The site on this target is a greasy, aromatic strand edged by charge. A binder has to cover broad hydrophobic side chains while also answering a lysine at one margin and a helix carrying both basic and acidic groups at the other. The target is the chalcone isomerase domain-containing protein from Gammaproteobacteria, and the binder is a nanobody. How a structure prediction model rates the interface is the basis for every effect reported here, so structures and outcomes alike are computed, not measured.

Target sequence: MYKWFCLCFLLISSTVLASPIRDLSKVGTGEMSYLFWTIYEAEYYSGQHAITGEPDKNRQALKIEYLKSIESKALIQATIEQWQHLNYDANDIEQWAASLENLWPNVEPGNTLTLLLEEDGRSEFYFNNELIGTIRSESFGTAFLSIWLSEKTSEPELRRQLLGLNR
Starting nanobody sequence: QVQLVQSGGGLVQAGGSLRLSCAASVRNFDNYFVGWYRQAPGKQRELVADISGDGDTKYADSGKGRFTISRDNAKNTVYLQMNRLKPEDTAVYYCHAWTLARAKTLAWGQGTQVTVSS

Backbone model:
Amino acid sequence: MYKWFCLCFLLISSTVLASPIRDLSKVGTGEMSYLFWTIYEAEYYSGQHAITGEPDKNRQALKIEYLKSIESKALIQATIEQWQHLNYDANDIEQWAASLENLWPNVEPGNTLTLLLEEDGRSEFYFNNELIGTIRSESFGTAFLSIWLSEKTSEPELRRQLLGLNR
Amino acid sequence: QVQLVQSGGGLVQAGGSLRLSCAASVRNFDNYFVGWYRQAPGKQRELVADISGDGDTKYADSGKGRFTISRDNAKNTVYLQMNRLKPEDTAVYYCHAWTLARAKTLAWGQGTQVTVSS
């Protein structure tokens, strides 16, 4: 009897309370779409400089909610190709990709994968708001975020949306 | 670089059927979305159907219920089955492949003519 009620209560209450980035400010939101498909929705977060109102990049986060089932190998391959597009060093790309191979799960519609770049330069990954690992390379977090935030991004409209550069 | 080779097509009477094929020379074909477009004389190229790497499908209204897109990842091939063909389906048909990494710059097939006579 009570086992069934526990499942029901868990489903009702769990989705809102465990955000690892609740103390950051949302800078923008966008989506990755092409043709018939919307692949994911993304939200970019940062601290905010109290005096200037400019983003305080000591802490940053990118939260991605997937709308398609995607295998982790495909996510990693897309990330590698985006780093290659941005002309990162091949040895750095290889090391960063190896870190992801032990970390990223397959995703299903409604799943979230969040990068949190901490003040000390380490990157934390959360899957559905649960910490799944940490990458201590201080260059990884900035390189990963640059896939969306660089002026050389392959998706300039998504970049504008994530940076809050609406008209 | 991705190369797409199309086969199938030709002349068919109204009400008939054709199956188009699009074979890709790639590794990791599971990462590819593949779509079919068509272009009738004097018209813009229009998307007809698209299939994701894991087999989800989307269709434009013009072929919905008559056209079926499918894939065989072991053969790196996508098919468009076209049934109950109408003269309005007459066009050059193109396949297009893309990935999450390279949505806008990947590859087009060479095109194949489909002609439906009344």

Numbering is sequential along each chain, not an antibody scheme. The starting design was the first baseline. Its CDR2 lay over the target's Phe36 and Trp37, with Asp54 and Asp56 both salt-bridged to the target's Lys68. Its CDR3 covered the target's Tyr34, Leu35, Ile39 and Ile70 and reached the helix at Ala78 and Glu81.

## Asp56 to His with Trp98 to Phe

These two swaps were made together, and predicted binding was far weaker, so the baseline stood. In the baseline, Asp56 in CDR2 packed on the target's Trp37 and salt-bridged its Lys68, while Trp98 in CDR3 covered the target's Tyr34, Leu35 and Trp37. The model could not place the variant confidently, so its new contacts cannot be read. Losing the negative charge opposite Lys68 may have contributed, but the two swaps cannot be separated.

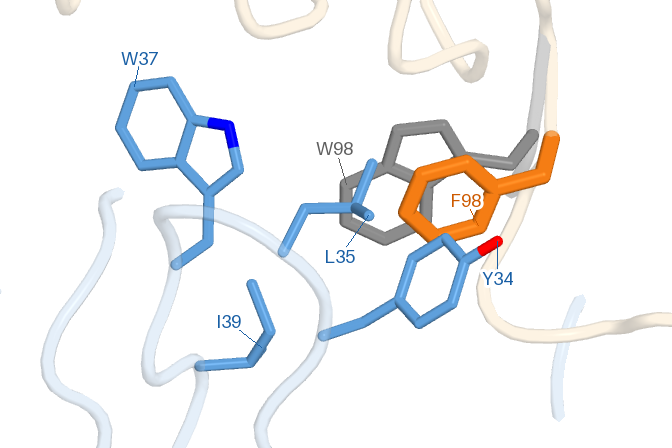
Trp98 to Phe, laid onto the earlier design's pose, near the target's Tyr34, Leu35, Trp37 and Ile39; the old side chain is gray, the new one orange and the target's residues blue. These views use one predicted model apiece and draw its polar contacts as dashes; the description keeps to bonds found in a majority of the models.

## Asp50 to Phe with Ser52 to Ile

This CDR2 pair was predicted to bind much more weakly, and the baseline was kept. Asp50 had packed on the target's Phe36 and Trp37, and Ser52 on Trp37. No reliable placement came back for the variant. One plausible factor is the loss of Asp50's charge, though either swap could be responsible.

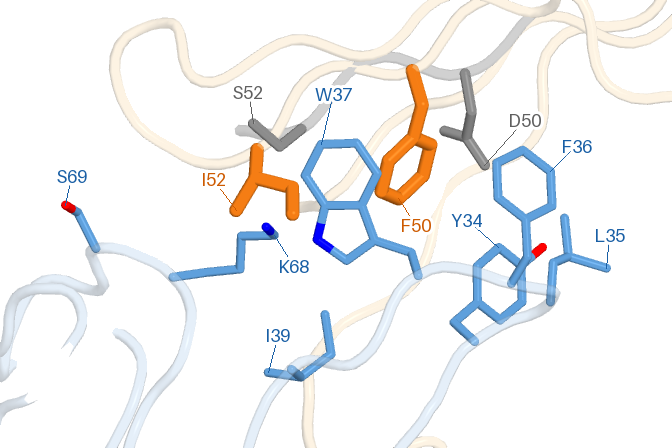
Asp50 to Phe and Ser52 to Ile, with the target's Tyr34, Leu35, Phe36, Trp37, Ile39, Lys68 and Ser69.

## Thr57 to Asp with Leu100 to Ile

With this pair, computed binding went up, and the variant became the new baseline. Residue 57, in CDR2, only grazed the target's Trp37 before and after. Residue 100, in CDR3, packed on the target's Ile39 and Ile70 in both forms, as might be expected when one greasy side chain replaces another of equal size. Ala101 even lost its backbone hydrogen bond to the target's Gln82. The contacts therefore do not explain the gain, and neither swap can claim it.

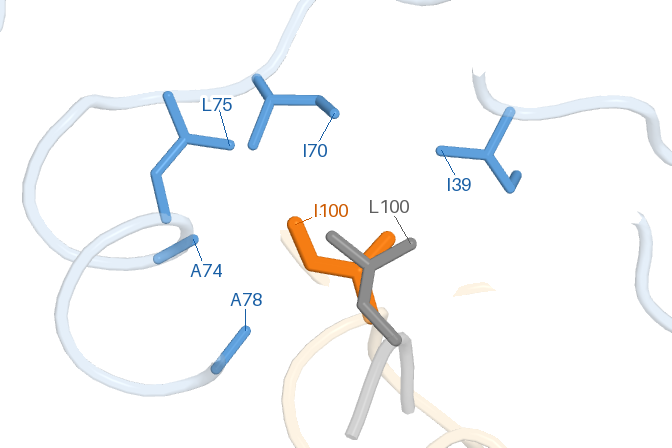
Leu100 to Ile, with the target's Ile39, Ile70, Ala74, Leu75 and Ala78.

## Asp50 to Ile with Ala101 to Phe

The combination was a far poorer predicted binder, and the baseline did not move. Asp50 had packed on the target's Phe36 and Trp37; Ala101, in CDR3, had packed on the target's Ala78. The variant's pose was too uncertain to interpret. Phe is much larger than Ala and may not have fitted against the helix, but the change at 50 is an equally open explanation.

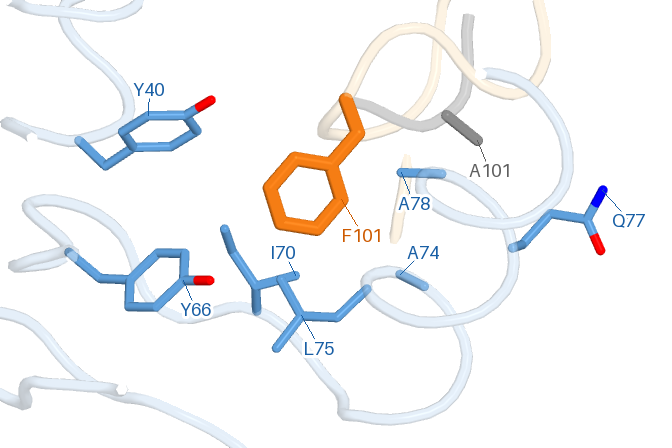
Ala101 to Phe, laid onto the earlier design's pose, with the target's Tyr40, Tyr66, Ile70, Ala74, Leu75, Gln77 and Ala78.

## Ser52 to Gln

Predicted binding was far weaker with this single swap, which was not carried forward. Ser52 had packed on the target's Trp37 from CDR2. The model gave no trustworthy position for Gln52. Since Gln is considerably larger than Ser, crowding beside Trp37 is a reasonable inference.

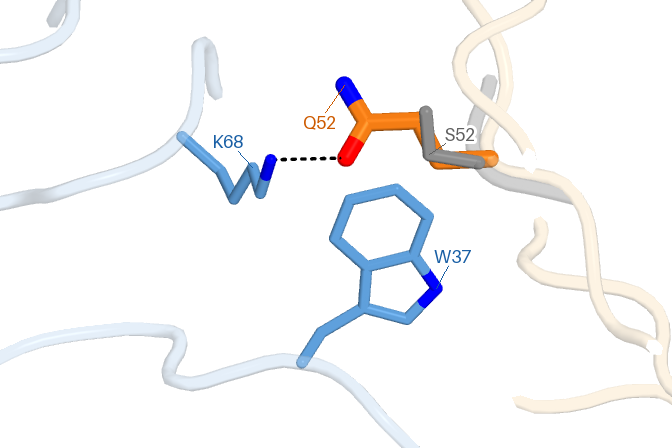
Ser52 to Gln, with the target's Trp37 and Lys68.

## Phe33 to Arg

Here too the variant was predicted to bind far more weakly, leaving the baseline in place. Phe33, in CDR1, had packed on the target's Trp37 and Ile39. Arg33 could not be placed with confidence. Exchanging an aromatic side chain for a charged one probably suited this greasy surface badly.

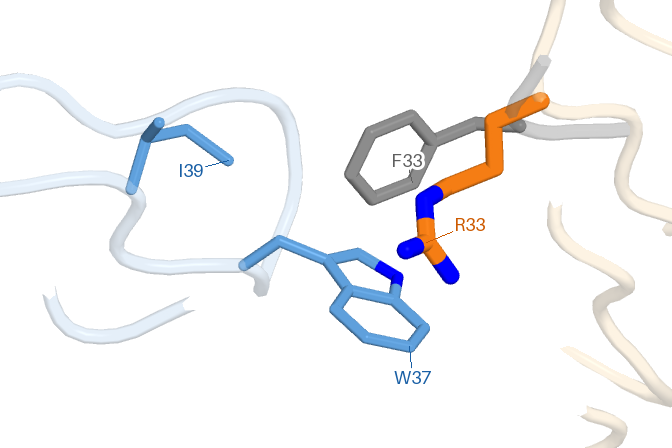
Phe33 to Arg, with the target's Trp37 and Ile39.

## Ala101 to Gln

Computed binding went down, and the baseline held. Ala101 had packed on the target's Ala78; Gln101 kept that contact and added the target's Glu81. More contact did not bring a better prediction, and the contacts do not say why. The larger side chain may simply have fitted less well.

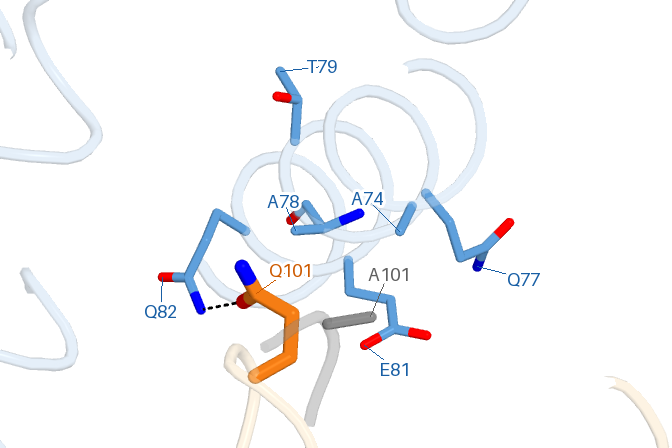
Ala101 to Gln, with the target's Ala74, Gln77, Ala78, Thr79, Glu81 and Gln82.

## Asn31 to Ser

Predicted binding was essentially unchanged, so the baseline was retained. Asn31, in CDR1, had made only faint contact with the target's Glu71 and Ala74, and Ser31 made no steady contact at all. With so little touching at the outset, the smaller side chain probably had little to lose.

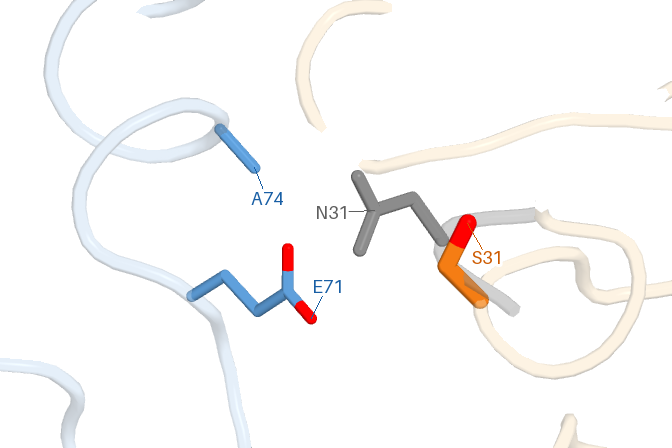
Asn31 to Ser, with the target's Glu71 and Ala74.

## Asp54 to Gly

This variant was a poorer predicted binder and was set aside. Asp54, in CDR2, had salt-bridged the target's Lys68; Gly54 touched nothing steadily. The neighboring Asp56 also lost its salt bridge to Lys68, and Leu47 its packing on the target's Leu35. New contacts appeared from Asn31 to the target's Ala74, and from His96 and Leu106 to its Tyr34. These evidently did not compensate, probably because Lys68 was left without a charged partner.

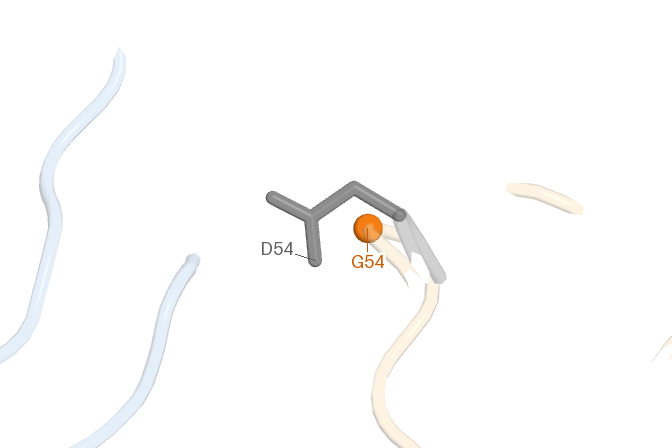
Asp54 to Gly, with the old binder laid onto the new pose; no target residue lies close enough to be drawn.

## Asp50 to Pro with Asp56 to Ser

Made together, these swaps left a much poorer predicted binder, and the baseline remained. Asp50 had packed on the target's Phe36 and Trp37; Asp56 had packed on Trp37 and salt-bridged the target's Lys68. The model was not confident of the variant's pose. Both swaps removed a negative charge, which may have mattered, but their shares cannot be divided.

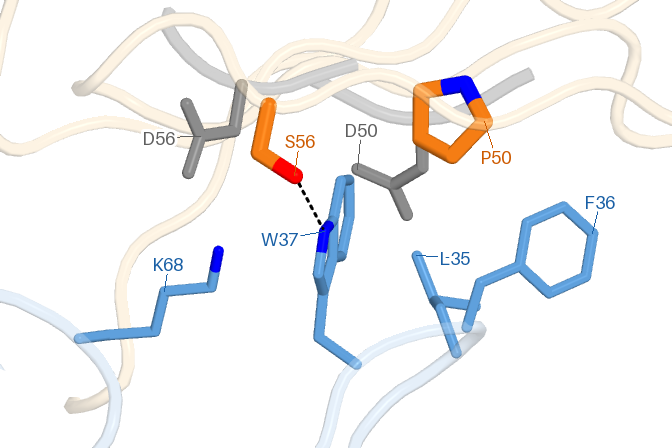
Asp50 to Pro and Asp56 to Ser, with the target's Leu35, Phe36, Trp37 and Lys68.

## Trp98 to Ile

Computed binding fell, and the swap was dropped. Trp98 had spanned the target's Tyr34, Leu35 and Trp37, whereas Ile98 kept only Tyr34. Ser52 also lost its packing on Trp37. Asn31, Phe33 and the binder's Tyr37 picked up contacts with the target's Ala74, Lys68 and Leu35, respectively. The likeliest reason is that Ile is smaller than Trp and lacks its aromatic surface.

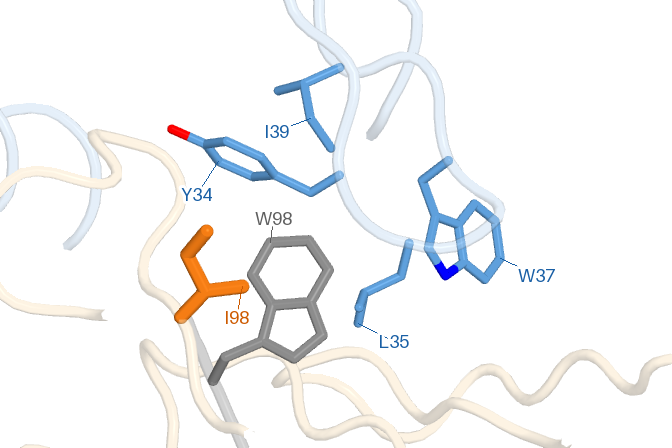
Trp98 to Ile, with the target's Tyr34, Leu35, Trp37 and Ile39.

## Asp56 to Glu

This single swap was predicted to bind more tightly, and it became the baseline. Glu56 kept both of Asp56's contacts, packing on the target's Trp37 and salt-bridging its Lys68. Elsewhere, Ala101 regained its backbone hydrogen bond to the target's Gln82, and Ala103 packed on its Tyr34. Glu carries the same charge on a longer side chain, which may suit Lys68 slightly better.

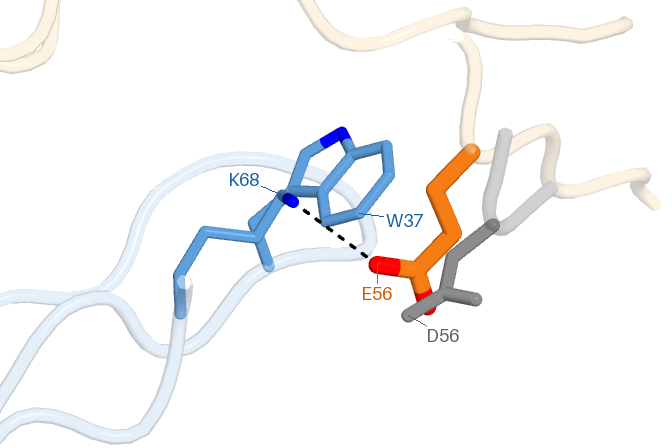
Asp56 to Glu, with the target's Trp37 and Lys68.

## Val34 to Met with Thr99 to Asn

The pair was a better predicted binder and was carried forward as the baseline. Residue 34, in CDR1, had no steady target contact in either form. Thr99, in CDR3, had none either, but Asn99 hydrogen-bonded to the target's Glu81, a sensible match between a polar amide and an acid. Asp30 also gained a salt bridge with the target's Lys73, Asn31 packed on its Ala74, and Ile100 on its Leu75. The new bond makes Asn99 a plausible contributor, but the swaps were never separated.

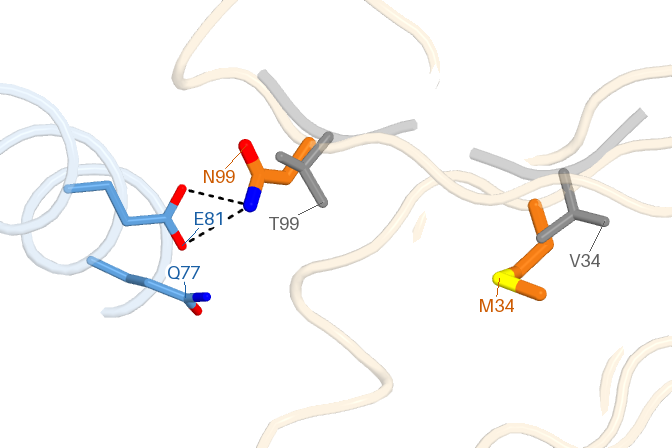
Thr99 to Asn and Val34 to Met, with the target's Gln77 and Glu81.

## Ile100 to Tyr

Predicted binding was far weaker, and the baseline was unchanged. Ile100 had packed on the target's Ile39, Ile70, Leu75 and Ala78; Tyr100 kept only Ile70 and Ala78. Asp30 lost its salt bridge with the target's Lys73, Asp50 its hydrogen bond to Trp37, and Trp98 its packing on Leu35. New contacts from Phe33 and His96 to the target's Tyr34, and from Asp50 to its Leu35, did not offset this. Tyr was probably too large and too polar for the greasy spot.

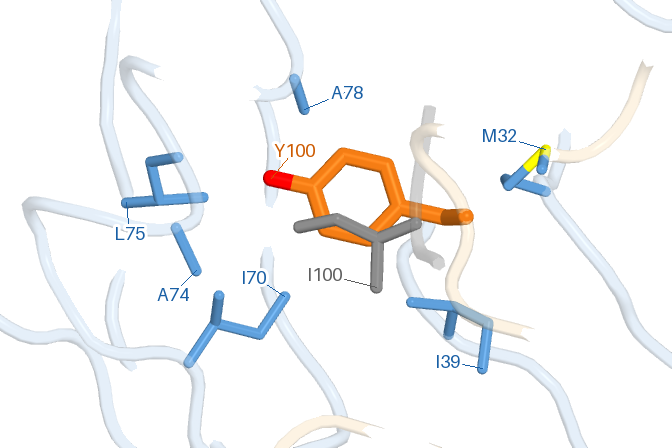
Ile100 to Tyr, with the target's Met32, Ile39, Ile70, Ala74, Leu75 and Ala78.

## Lys58 to His with Ala101 to Gln

Together these swaps were predicted to bind much more weakly, and neither was kept. His58, in CDR2, still packed on the target's Phe36 and Trp37, as Lys58 had. The binder as a whole shifted, however. Ala101 had touched the target's Ala78 and Glu81 and hydrogen-bonded Gln82 through its backbone; the Gln101 side chain instead bonded to the backbone of the target's Ser69 and Glu71. Contacts from Asp30 to Lys73 and from Asn31 to Ala74 were lost, while Asp50 and the binder's Tyr37 gained some near Leu35 and Phe36. The larger residue at 101 may have driven the shift, but a role for His58 cannot be excluded.

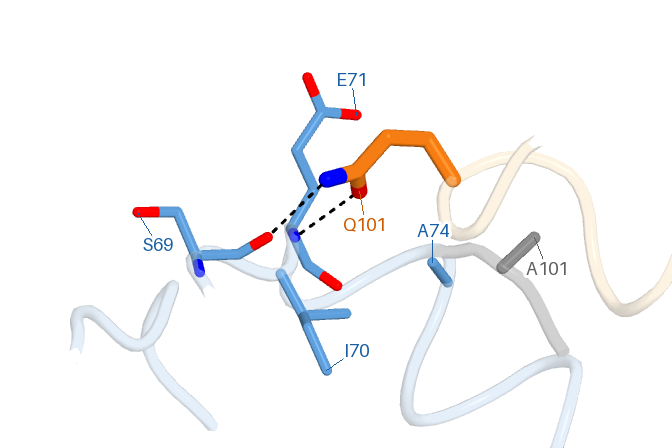
Ala101 to Gln, with the old binder laid onto the new pose, near the target's Ser69, Ile70, Glu71 and Ala74.

## Asp50 to Tyr with Tyr59 to Leu

The double variant was a far poorer predicted binder, and the baseline stayed. Asp50 had packed on the target's Phe36 and hydrogen-bonded its Trp37. Tyr50 bonded to the target's Tyr34 and packed on Tyr34, Leu35 and Trp37, while residue 59 went from grazing Phe36 to no steady contact. The pose shifted: Glu56 gained a hydrogen bond to Trp37, but Asp30 lost its salt bridge with Lys73, and Leu47 and Trp98 lost their packing on Leu35. Loss of the charge at 50 may have played a part, though the swaps came together.

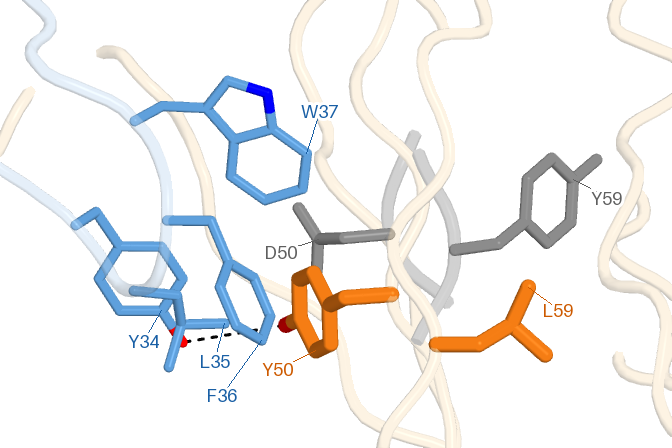
Asp50 to Tyr and Tyr59 to Leu, with the target's Tyr34, Leu35, Phe36 and Trp37.

## The best design

The best design was the baseline set by Val34 to Met with Thr99 to Asn. It also carried Thr57 to Asp, Leu100 to Ile and Asp56 to Glu, and was a far better predicted binder than the starting design.

Best nanobody sequence: QVQLVQSGGGLVQAGGSLRLSCAASVRNFDNYFMGWYRQAPGKQRELVADISGDGEDKYADSGKGRFTISRDNAKNTVYLQMNRLKPEDTAVYYCHAWNIARAKTLAWGQGTQVTVSS

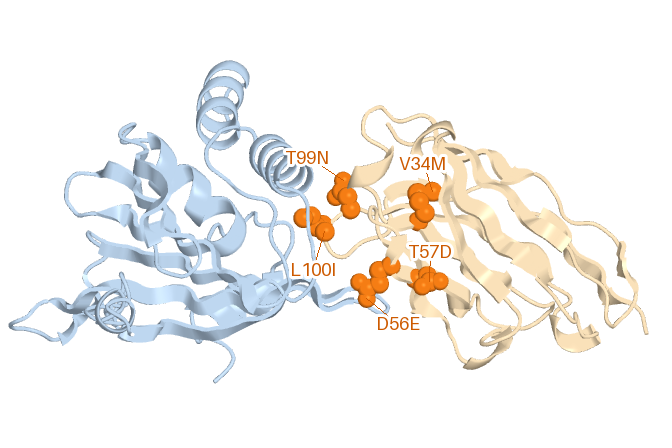
The whole complex, with the target in pale blue, the binder in pale orange and the side chains that differ from the start as orange spheres.

## What this target wants from a binder

The predictions favor aromatic side chains at 33 and 98, facing the target's Trp37 and its neighbors. Arg at 33 and Ile at 98 each ranked lower alone. Phe at 98 was tried only alongside a change at 56, so it remains unresolved.

Opposite the target's Lys68, they favor acids at 54 and 56, with Glu preferred to Asp at 56. Asp also looks worth keeping at 50: Phe, Ile, Pro and Tyr all did far worse there, though always with a second swap.

Small residues are favored at 52 and 101, where every larger replacement tried ranked lower; Gln did so alone at both. Position 100 favors a compact, greasy side chain against the target's Ile39 and Ile70, and Tyr is best avoided. Asn at 99, facing the target's Glu81, is promising but was not isolated.

More contacts did not guarantee a better prediction, and whether any of these designs really binds is unknown.